# Tuning a nanobody against a Roadblock/LAMTOR2 domain protein

The starting design is a nanobody that sits against a mostly helical face of its target, a Roadblock/LAMTOR2 domain-containing protein from the bacterial candidate phyla. All structures here are predicted, and every verdict on binding is computed from them, not measured.

Target sequence: MSGPRLKLALEHDGASRGRHVRDIVEELKRLYGVRGALIVAPDGFVIAAELPGSVEVDSLAALAATLGRELETSATRMGRPSFSTALFSADDGTMFLAASRIGYLVVLAEAQVSVQAIRGALADAIALIEAAWAPGEATG

Starting nanobody: EVQLVESGGGLVQPGRSLTLSCAASGFTLRIYLMGWYRQAPGKQRELVAAIVRRWTRYADSVKGRFTISRDNAKNSIYLQMNSLRPEDTALYYCAARPDSSRDLYWGQGTQVTVSS

In silico complex, binder last:
């Protein structure tokens, strides 16, 4: 789903869905060791963000959308429908990237966080986000 | 296999309350996601309330009026519907996802009609 179409859907009937997604991003941000959270549509449209002031939101969103699309392409070439979670670790932190039906979730976390705890929280967040969309609703 | 049985629907006057119940069977462990959806004639099915672990979410149109609750011992969820409005009229479905890797299971639905 492109950013303008997703934005219109969120504005027209989905003020509730937009608030729902924003609330989930805020809750991810409040987890222990999380510096910020973001959800972005595949075309780079920012759906919700709670990021530290040192992070340029549009730059991170563009990167996450590009990486997410590349990972989905790679998954398809490997015979899989998509990827679930990727993480990118560095000395000063870890970035988590997770796929959902409406786009990619990003969590920026401190290096010493429990990977399993963050992955679990991302899975829960995605389940709740996707519950707000009708079964079989188009996401293209 | 998973079986979901809704109950508690009916005809009620505006401003009244109703409690929906959904019992899930065919699970050996606590269900990962459970929720209530509703579908009014001519409209798409929409989420009303969902629960995953201890996280809950509500549609804005029902927030403050409806409450989802869960009885883990019975693998059951409930929807307490207060201050019912005519626009709450719909077929209400229970849905469950046993774990994060499986598709949603659906009940048959229970009708709620809010009318004078």
């Amino acid at each position: 789903m492109s950013g303008p179409r997703l934005k219109l859907a969120l504005e027209h009937d989905g003020a509730s869905r937009g608030r729902h997604v924003r609330d989930i991003v805020e809750e991810l941000k409040r987890l222990y060791g999380v510096r910020g959270a973001l959800i972005v549509a595949p075309d780079g449209f920012v759906i919700a963000a709670e990021l530290p002031g040192s992070v340029e939101v549009d730059s991170l969103a563009a990167l996450a959308a590009t990486l997410g699309r590349e990972l989905e392409t790679s998954a398809t070439r490997m015979g899989r429908p998509s990827f679930s979670t990727a993480l990118f670790s560095a000395d000063d932190g870890t970035m988590f990237l997770a796929a959902s039906r409406i786009g990619y979730l990003v969590v920026l976390a401190e290096a010493q966080v429990s990977v399993q705890a963050i992955r679990g929280a991302l899975a829960d967040a995605i389940a709740l986000i996707e519950a707000a969309w009708a079964p079989g609703e188009a996401t293209g | 296999e998973v079986q979901l049985v809704e109950s508690g629907g009916g005809l009620v006057q505006p401003g009244r309350s109703l409690t929906l119940s959904c019992a899930a069977s065919g699970f050996t462990l606590r269900i990962y996601l459970m929720g209530w959806y509703r579908q009014a004639p001519g409209k798409q099915r929409e989420l009303v309330a969902a629960i995953v672990r201890r996280w809950t979410r509500y549609a804005d149109s029902v927030k403050g009026r409806f409450t989802i609750s869960r009885d883990n011992a019975k693998n059951s969820i409930y929807l307490q519907m207060n201050s019912l409005r005519p626009e709450d009229t719909a077929l209400y479905y229970c849905a469950a996802r046993p774990d994060s890797s499986r598709d949603l299971y659906w009940g048959q639905g229970t009708q709620v009609t809010v009318s004078s």

Numbering is sequential along each chain and follows no antibody scheme. The binder's CDR1 loop rests on target Ala127, while CDR2 surrounds target Leu128 and forms salt bridges with Glu27 and Asp124. The binder's framework reaches target Ala131 and Arg19. Each round changes the template, meaning the best design so far.

## Leucine 33 to alanine, tryptophan 55 to tyrosine, arginine 57 to glutamate

Binder Leu33 touches target Ala127, Trp55 lies against target Glu27, Ala125 and Leu128, and Arg57 pairs with that same Glu27. What happens when the first two shrink and the third reverses its charge?

Predicted affinity decreases, and no reliable pose emerges. Lost nonpolar contact and repulsion from target Glu27 are both plausible causes, but this round cannot separate them.

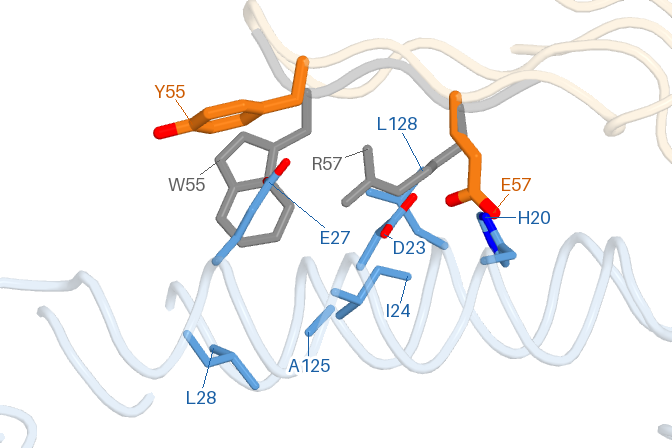
Arginine 57 to glutamate and tryptophan 55 to tyrosine, overlaid on the template's pose, with old side chains gray, new ones orange and target residues, including Glu27 and Leu128, blue. Only one of the repeated predictions is pictured each time, with dashes for its possible hydrogen bonds; the text goes by what most predictions agree on, which may be fewer bonds.

## Leucine 29 to serine

Binder Leu29, in CDR1, makes no lasting contact with the target. Does a small, polar serine make a difference?

Predicted affinity increases greatly, and the variant becomes the template. Ser29 has no consistent partner either, so direct contacts do not explain the gain. An effect on loop shape is possible.

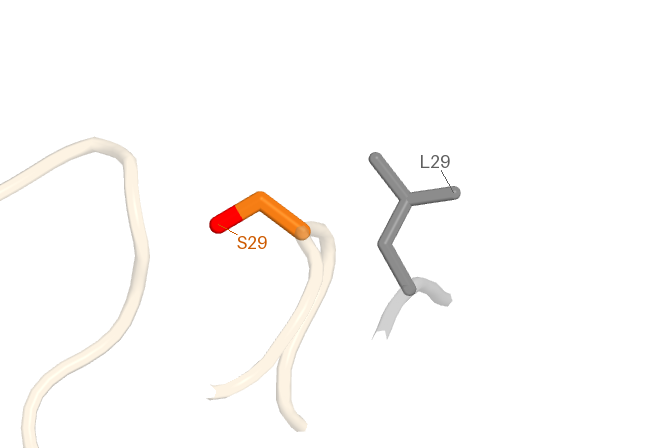
Leucine 29 to serine, with the old binder overlaid on the new pose and no target residue near enough to draw.

## Arginine 57 to serine

In CDR2, binder Arg57 forms a salt bridge with target Glu27 and lies along His20, Asp23, Ile24 and Leu128. How does a much shorter side chain fare?

It comes out ahead in the prediction and is kept. Ser57 hydrogen-bonds to target His20 and Asp23 while still touching Leu128, and the framework gains hydrogen bonds to target Ser16 and His20. The smaller residue may let the framework settle closer.

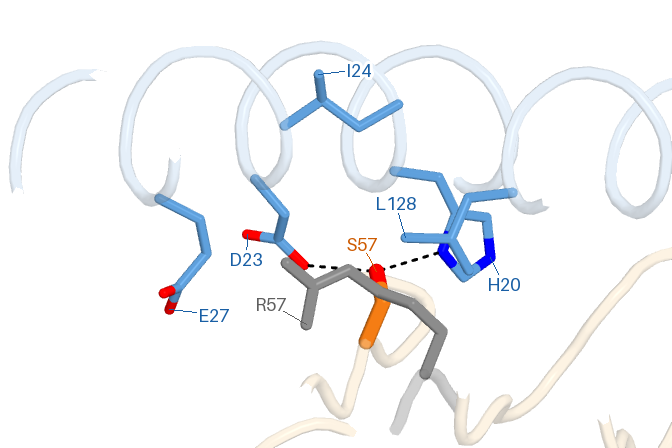
Arginine 57 to serine, beside target His20, Asp23, Glu27 and Leu128.

## Arginine 97 to leucine

Binder Arg97, in CDR3, only grazes target Ala127. What does a nonpolar leucine do here?

The change is predicted to impair binding and is dropped. Leu97 makes equally faint contact, so it apparently gives up a charge without adding packing in this pose.

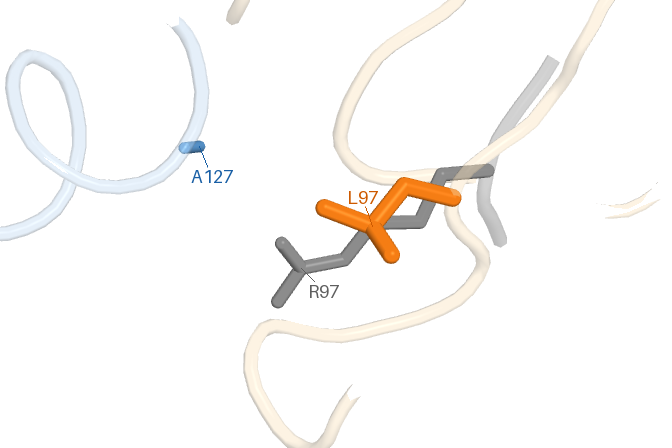
Arginine 97 to leucine, near target Ala127.

## Serine 57 to arginine, arginine 97 to leucine, serine 100 to glycine

Binder Ser57 hydrogen-bonds to target His20 and Asp23, Arg97 skims target Ala127, and Ser100 in CDR3 has no regular partner. How do changes to all three combine?

Predicted affinity decreases sharply, so the template stands. Arg57 regains its salt bridge to target Glu27 and Leu97 meets target Ala127, but the hydrogen bonds gained with Ser57 disappear. That loss, or a looser loop with glycine, may outweigh the new contacts.

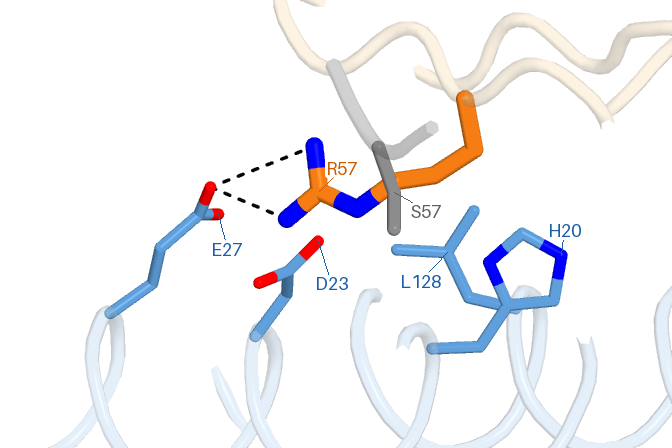
Serine 57 to arginine, with target His20, Asp23, Glu27 and Leu128.

## Tyrosine 105 to phenylalanine

Binder Tyr105, at the end of CDR3, has no stable target contact. Does removing its hydroxyl matter?

Predicted affinity stays about level, and tyrosine remains. Phe105 is similarly unengaged, suggesting that the hydroxyl contributes little. Binder Arg45 gains a hydrogen bond to the backbone of target Pro135, without evident benefit.

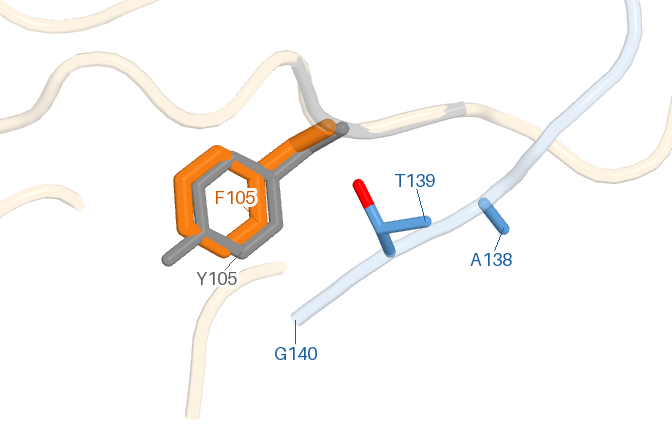
Tyrosine 105 to phenylalanine, with target Ala138, Thr139 and Gly140.

## Tyrosine 58 to arginine

Binder Tyr58, in CDR2, brushes target Arg19, His20 and Asp23. How does this mixed patch receive a positive charge?

The variant comes out behind in the prediction and is set aside. The pose shifts, with Arg58 hydrogen-bonding through its backbone to target Asp23. Binder Arg97 pairs with target Glu130, while binder Ala59 leaves target Ser16. The new charge may sit poorly near target Arg19.

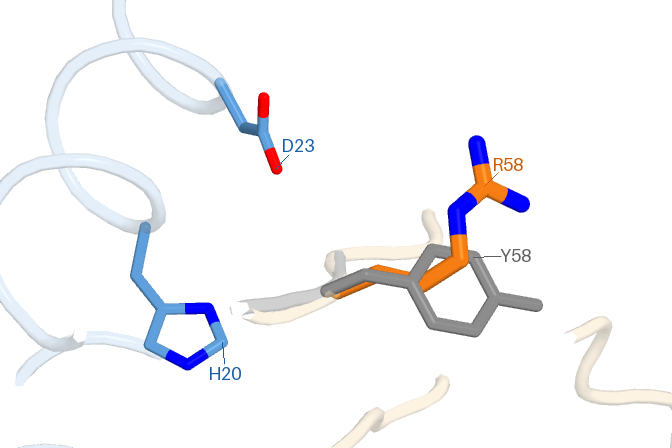
Tyrosine 58 to arginine, beside target His20 and Asp23.

## Tyrosine 32 to asparagine, tyrosine 58 to arginine, tyrosine 105 to histidine

Binder Tyr32, in CDR1, hydrogen-bonds to target Asp124 and covers Ala127. Binder Tyr58 makes only glancing contact, and Tyr105 none that lasts. What follows from replacing all three?

The set is predicted to impair binding severely and is not kept. Asn32 scarcely reaches target Ala127, and the other two gain no contacts. Lost packing at position 32 may add to the cost already seen for Arg58 alone.

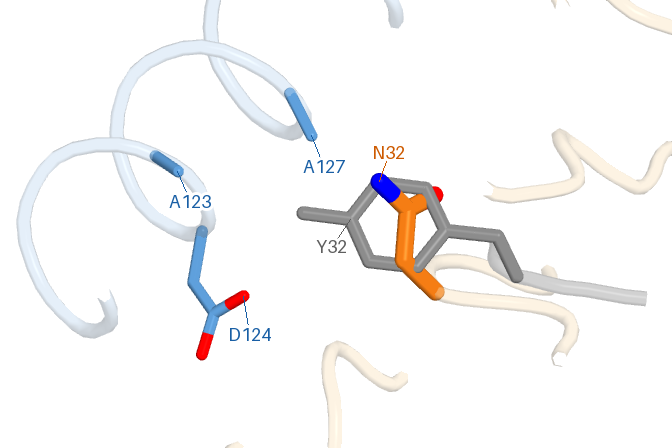
Tyrosine 32 to asparagine, with target Ala123, Asp124 and Ala127.

## Leucine 104 to phenylalanine

In CDR3, binder Leu104 just reaches target Ala134. What does an aromatic ring bring?

The prediction is essentially a tie, so leucine stays. Phe104 spreads over target Glu130, Ala131 and Ala134, which suggests that extra contact at this edge is worth little.

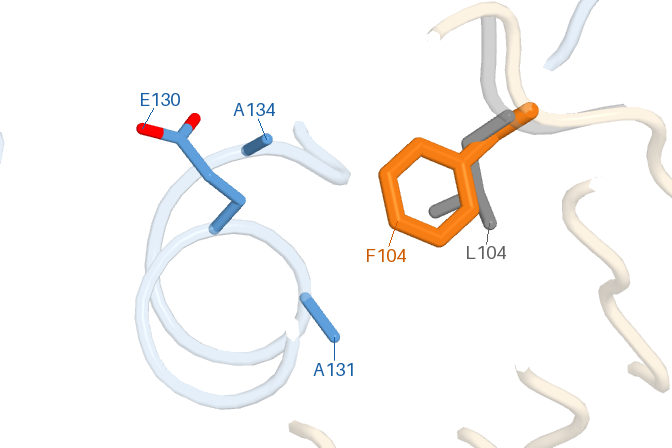
Leucine 104 to phenylalanine, with target Glu130, Ala131 and Ala134.

## Tyrosine 32 to isoleucine, serine 57 to arginine, arginine 97 to leucine

Binder Tyr32 engages target Asp124 and Ala127, Ser57 bonds to target His20 and Asp23, and Arg97 grazes target Ala127. How do the changes at 57 and 97 fare alongside an isoleucine at 32?

Together they are predicted to improve binding, and all three enter the template. In a shifted pose, Ile32 and Leu97 both press on target Ala127, and Arg57 pairs with target Glu27. Binder Arg54 gains a hydrogen bond to the backbone of target Gly120, though the framework's bonds to target Ser16 and His20 go.

The same changes at 57 and 97 fare badly with Tyr32 and Gly100, so their value probably depends on the surrounding residues. No single change can claim the gain.

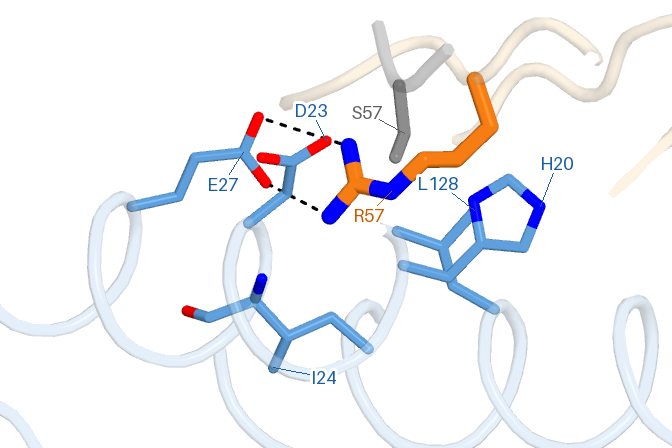
Serine 57 to arginine, among target His20, Asp23, Ile24, Glu27 and Leu128.

## Isoleucine 32 to leucine

Binder Ile32 rests on target Ala127. Does moving the side chain's branch point matter?

Predicted affinity hardly moves, and isoleucine is retained. Leu32 loses that packing and only brushes target Asp124. Exact fit at this position seems unimportant in this template.

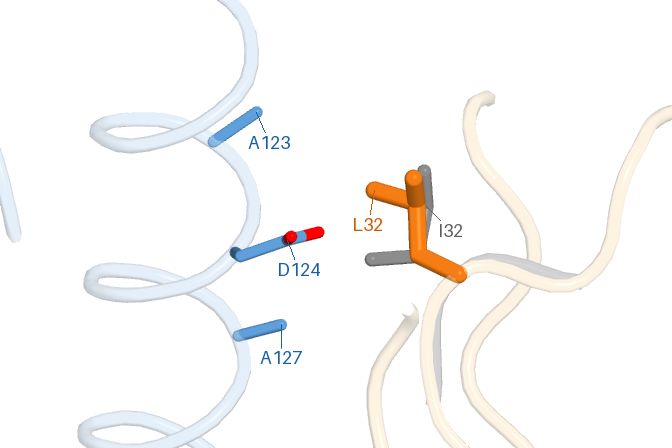
Isoleucine 32 to leucine, near target Ala123, Asp124 and Ala127.

## Arginine 53 to histidine

Binder Arg53, in CDR2, now makes only faint contact with target Asp124. Can histidine take its place?

Predicted affinity decreases steeply, with no dependable pose, so arginine stays. So light a contact does not explain the loss. Arginine may support the loop or attract the acidic surface from a distance, as a mostly neutral histidine would not.

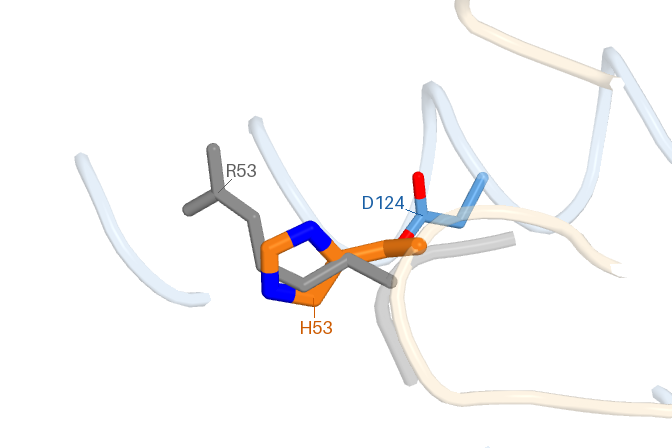
Arginine 53 to histidine, overlaid on the template's pose near target Asp124.

## Arginine 57 to isoleucine

Binder Arg57 lies against target His20 and Leu128 and pairs with Glu27. How does a purely nonpolar side chain compare?

It comes out far behind in the prediction and is discarded. Ile57 keeps the packing but lacks the salt bridge. Binder Arg54 lets go of target Gly120 and Ala121, although binder Arg53 gains a salt bridge to target Asp124. Since serine also serves well at 57, the likely need is for a polar partner to the target's nearby side chains.

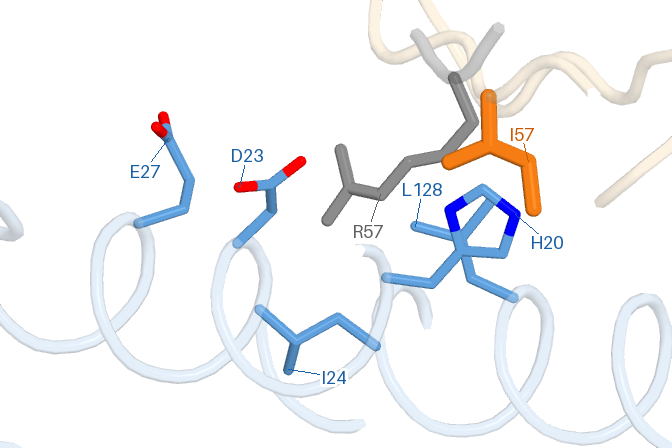
Arginine 57 to isoleucine, with target His20, Glu27 and Leu128.

## Tryptophan 55 to arginine

Binder Trp55, in CDR2, nestles among target Leu28, Leu31, Ala121, Ala125 and Leu128, with Glu27 and Asp124 alongside. What happens with an arginine between those acids?

The change is predicted to impair binding greatly, and the binder cannot be placed with confidence. Tryptophan stays. Its broad ring probably fills a largely hydrophobic groove where burying a charge is costly.

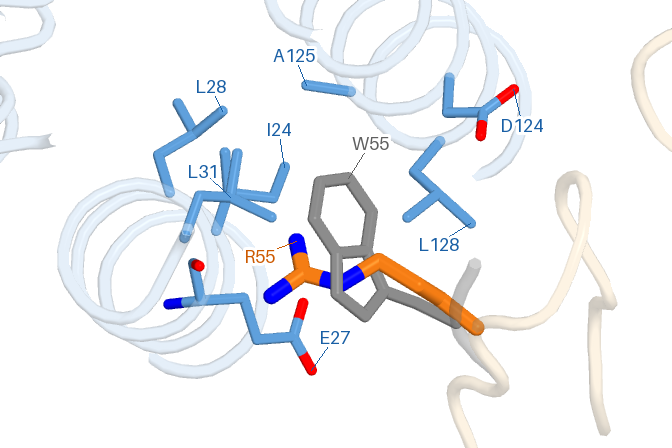
Tryptophan 55 to arginine, overlaid on the template's pose among target Glu27, Leu28, Leu31, Asp124 and Leu128.

## Leucine 33 to phenylalanine, valine 52 to isoleucine, arginine 57 to lysine

Binder Leu33, Val52 and Arg57 all touch target Leu128, and Arg57 also pairs with target Glu27. What comes of enlarging the first two and shortening the third while keeping its charge?

Predicted affinity decreases greatly, no trustworthy pose is found, and the template holds. Crowding around target Leu128 or lysine's shorter reach could be responsible, but neither is tested alone.

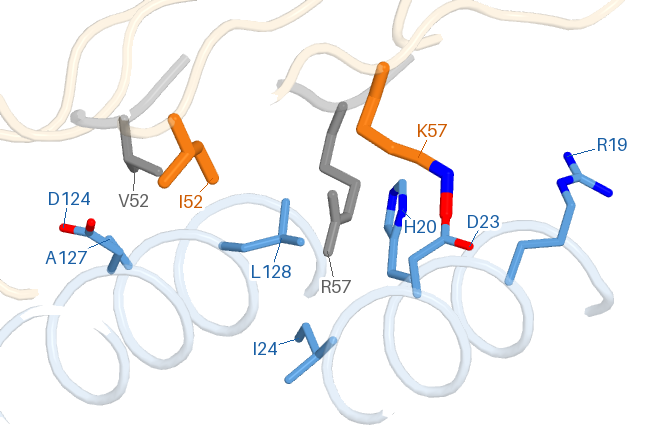
Arginine 57 to lysine and valine 52 to isoleucine, with target His20, Asp23, Asp124 and Leu128.

## The best design and what the target favors

The best design is the template from the tenth round, which comes out far ahead of the start in the prediction and has a confidently modelled interface. It carries leucine 29 to serine, tyrosine 32 to isoleucine and arginine 97 to leucine, with position 57 back at arginine.

Final nanobody: EVQLVESGGGLVQPGRSLTLSCAASGFTSRIILMGWYRQAPGKQRELVAAIVRRWTRYADSVKGRFTISRDNAKNSIYLQMNSLRPEDTALYYCAALPDSSRDLYWGQGTQVTVSS

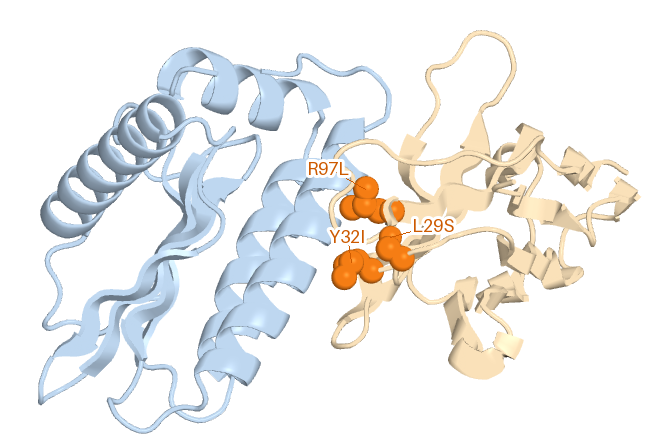
The final complex, with the target pale blue, the binder pale orange and side chains that differ from the start as orange spheres.

The predictions favor a hydrophobic center. Binder Trp55 lies between the target's helices, Leu33 and Val52 sit against target Leu128, and Ile32 and Leu97 cover target Ala127. Leucine serves about equally at 32, whereas Leu97 is favored only in combination.

Around that center they favor polar partners: binder Arg57 for target Glu27, Arg54 for target Asp124, Asp60 for target Arg19, and Tyr37 for the backbone of target Ala131. They also favor the binder's Ser29 and Arg53, despite little direct contact.

They disfavor arginine at binder positions 55 and 58, histidine at 53, a nonpolar isoleucine at 57, and possibly extra bulk at 33 and 52. Added contact at the rim, as at 104, need not raise predicted affinity.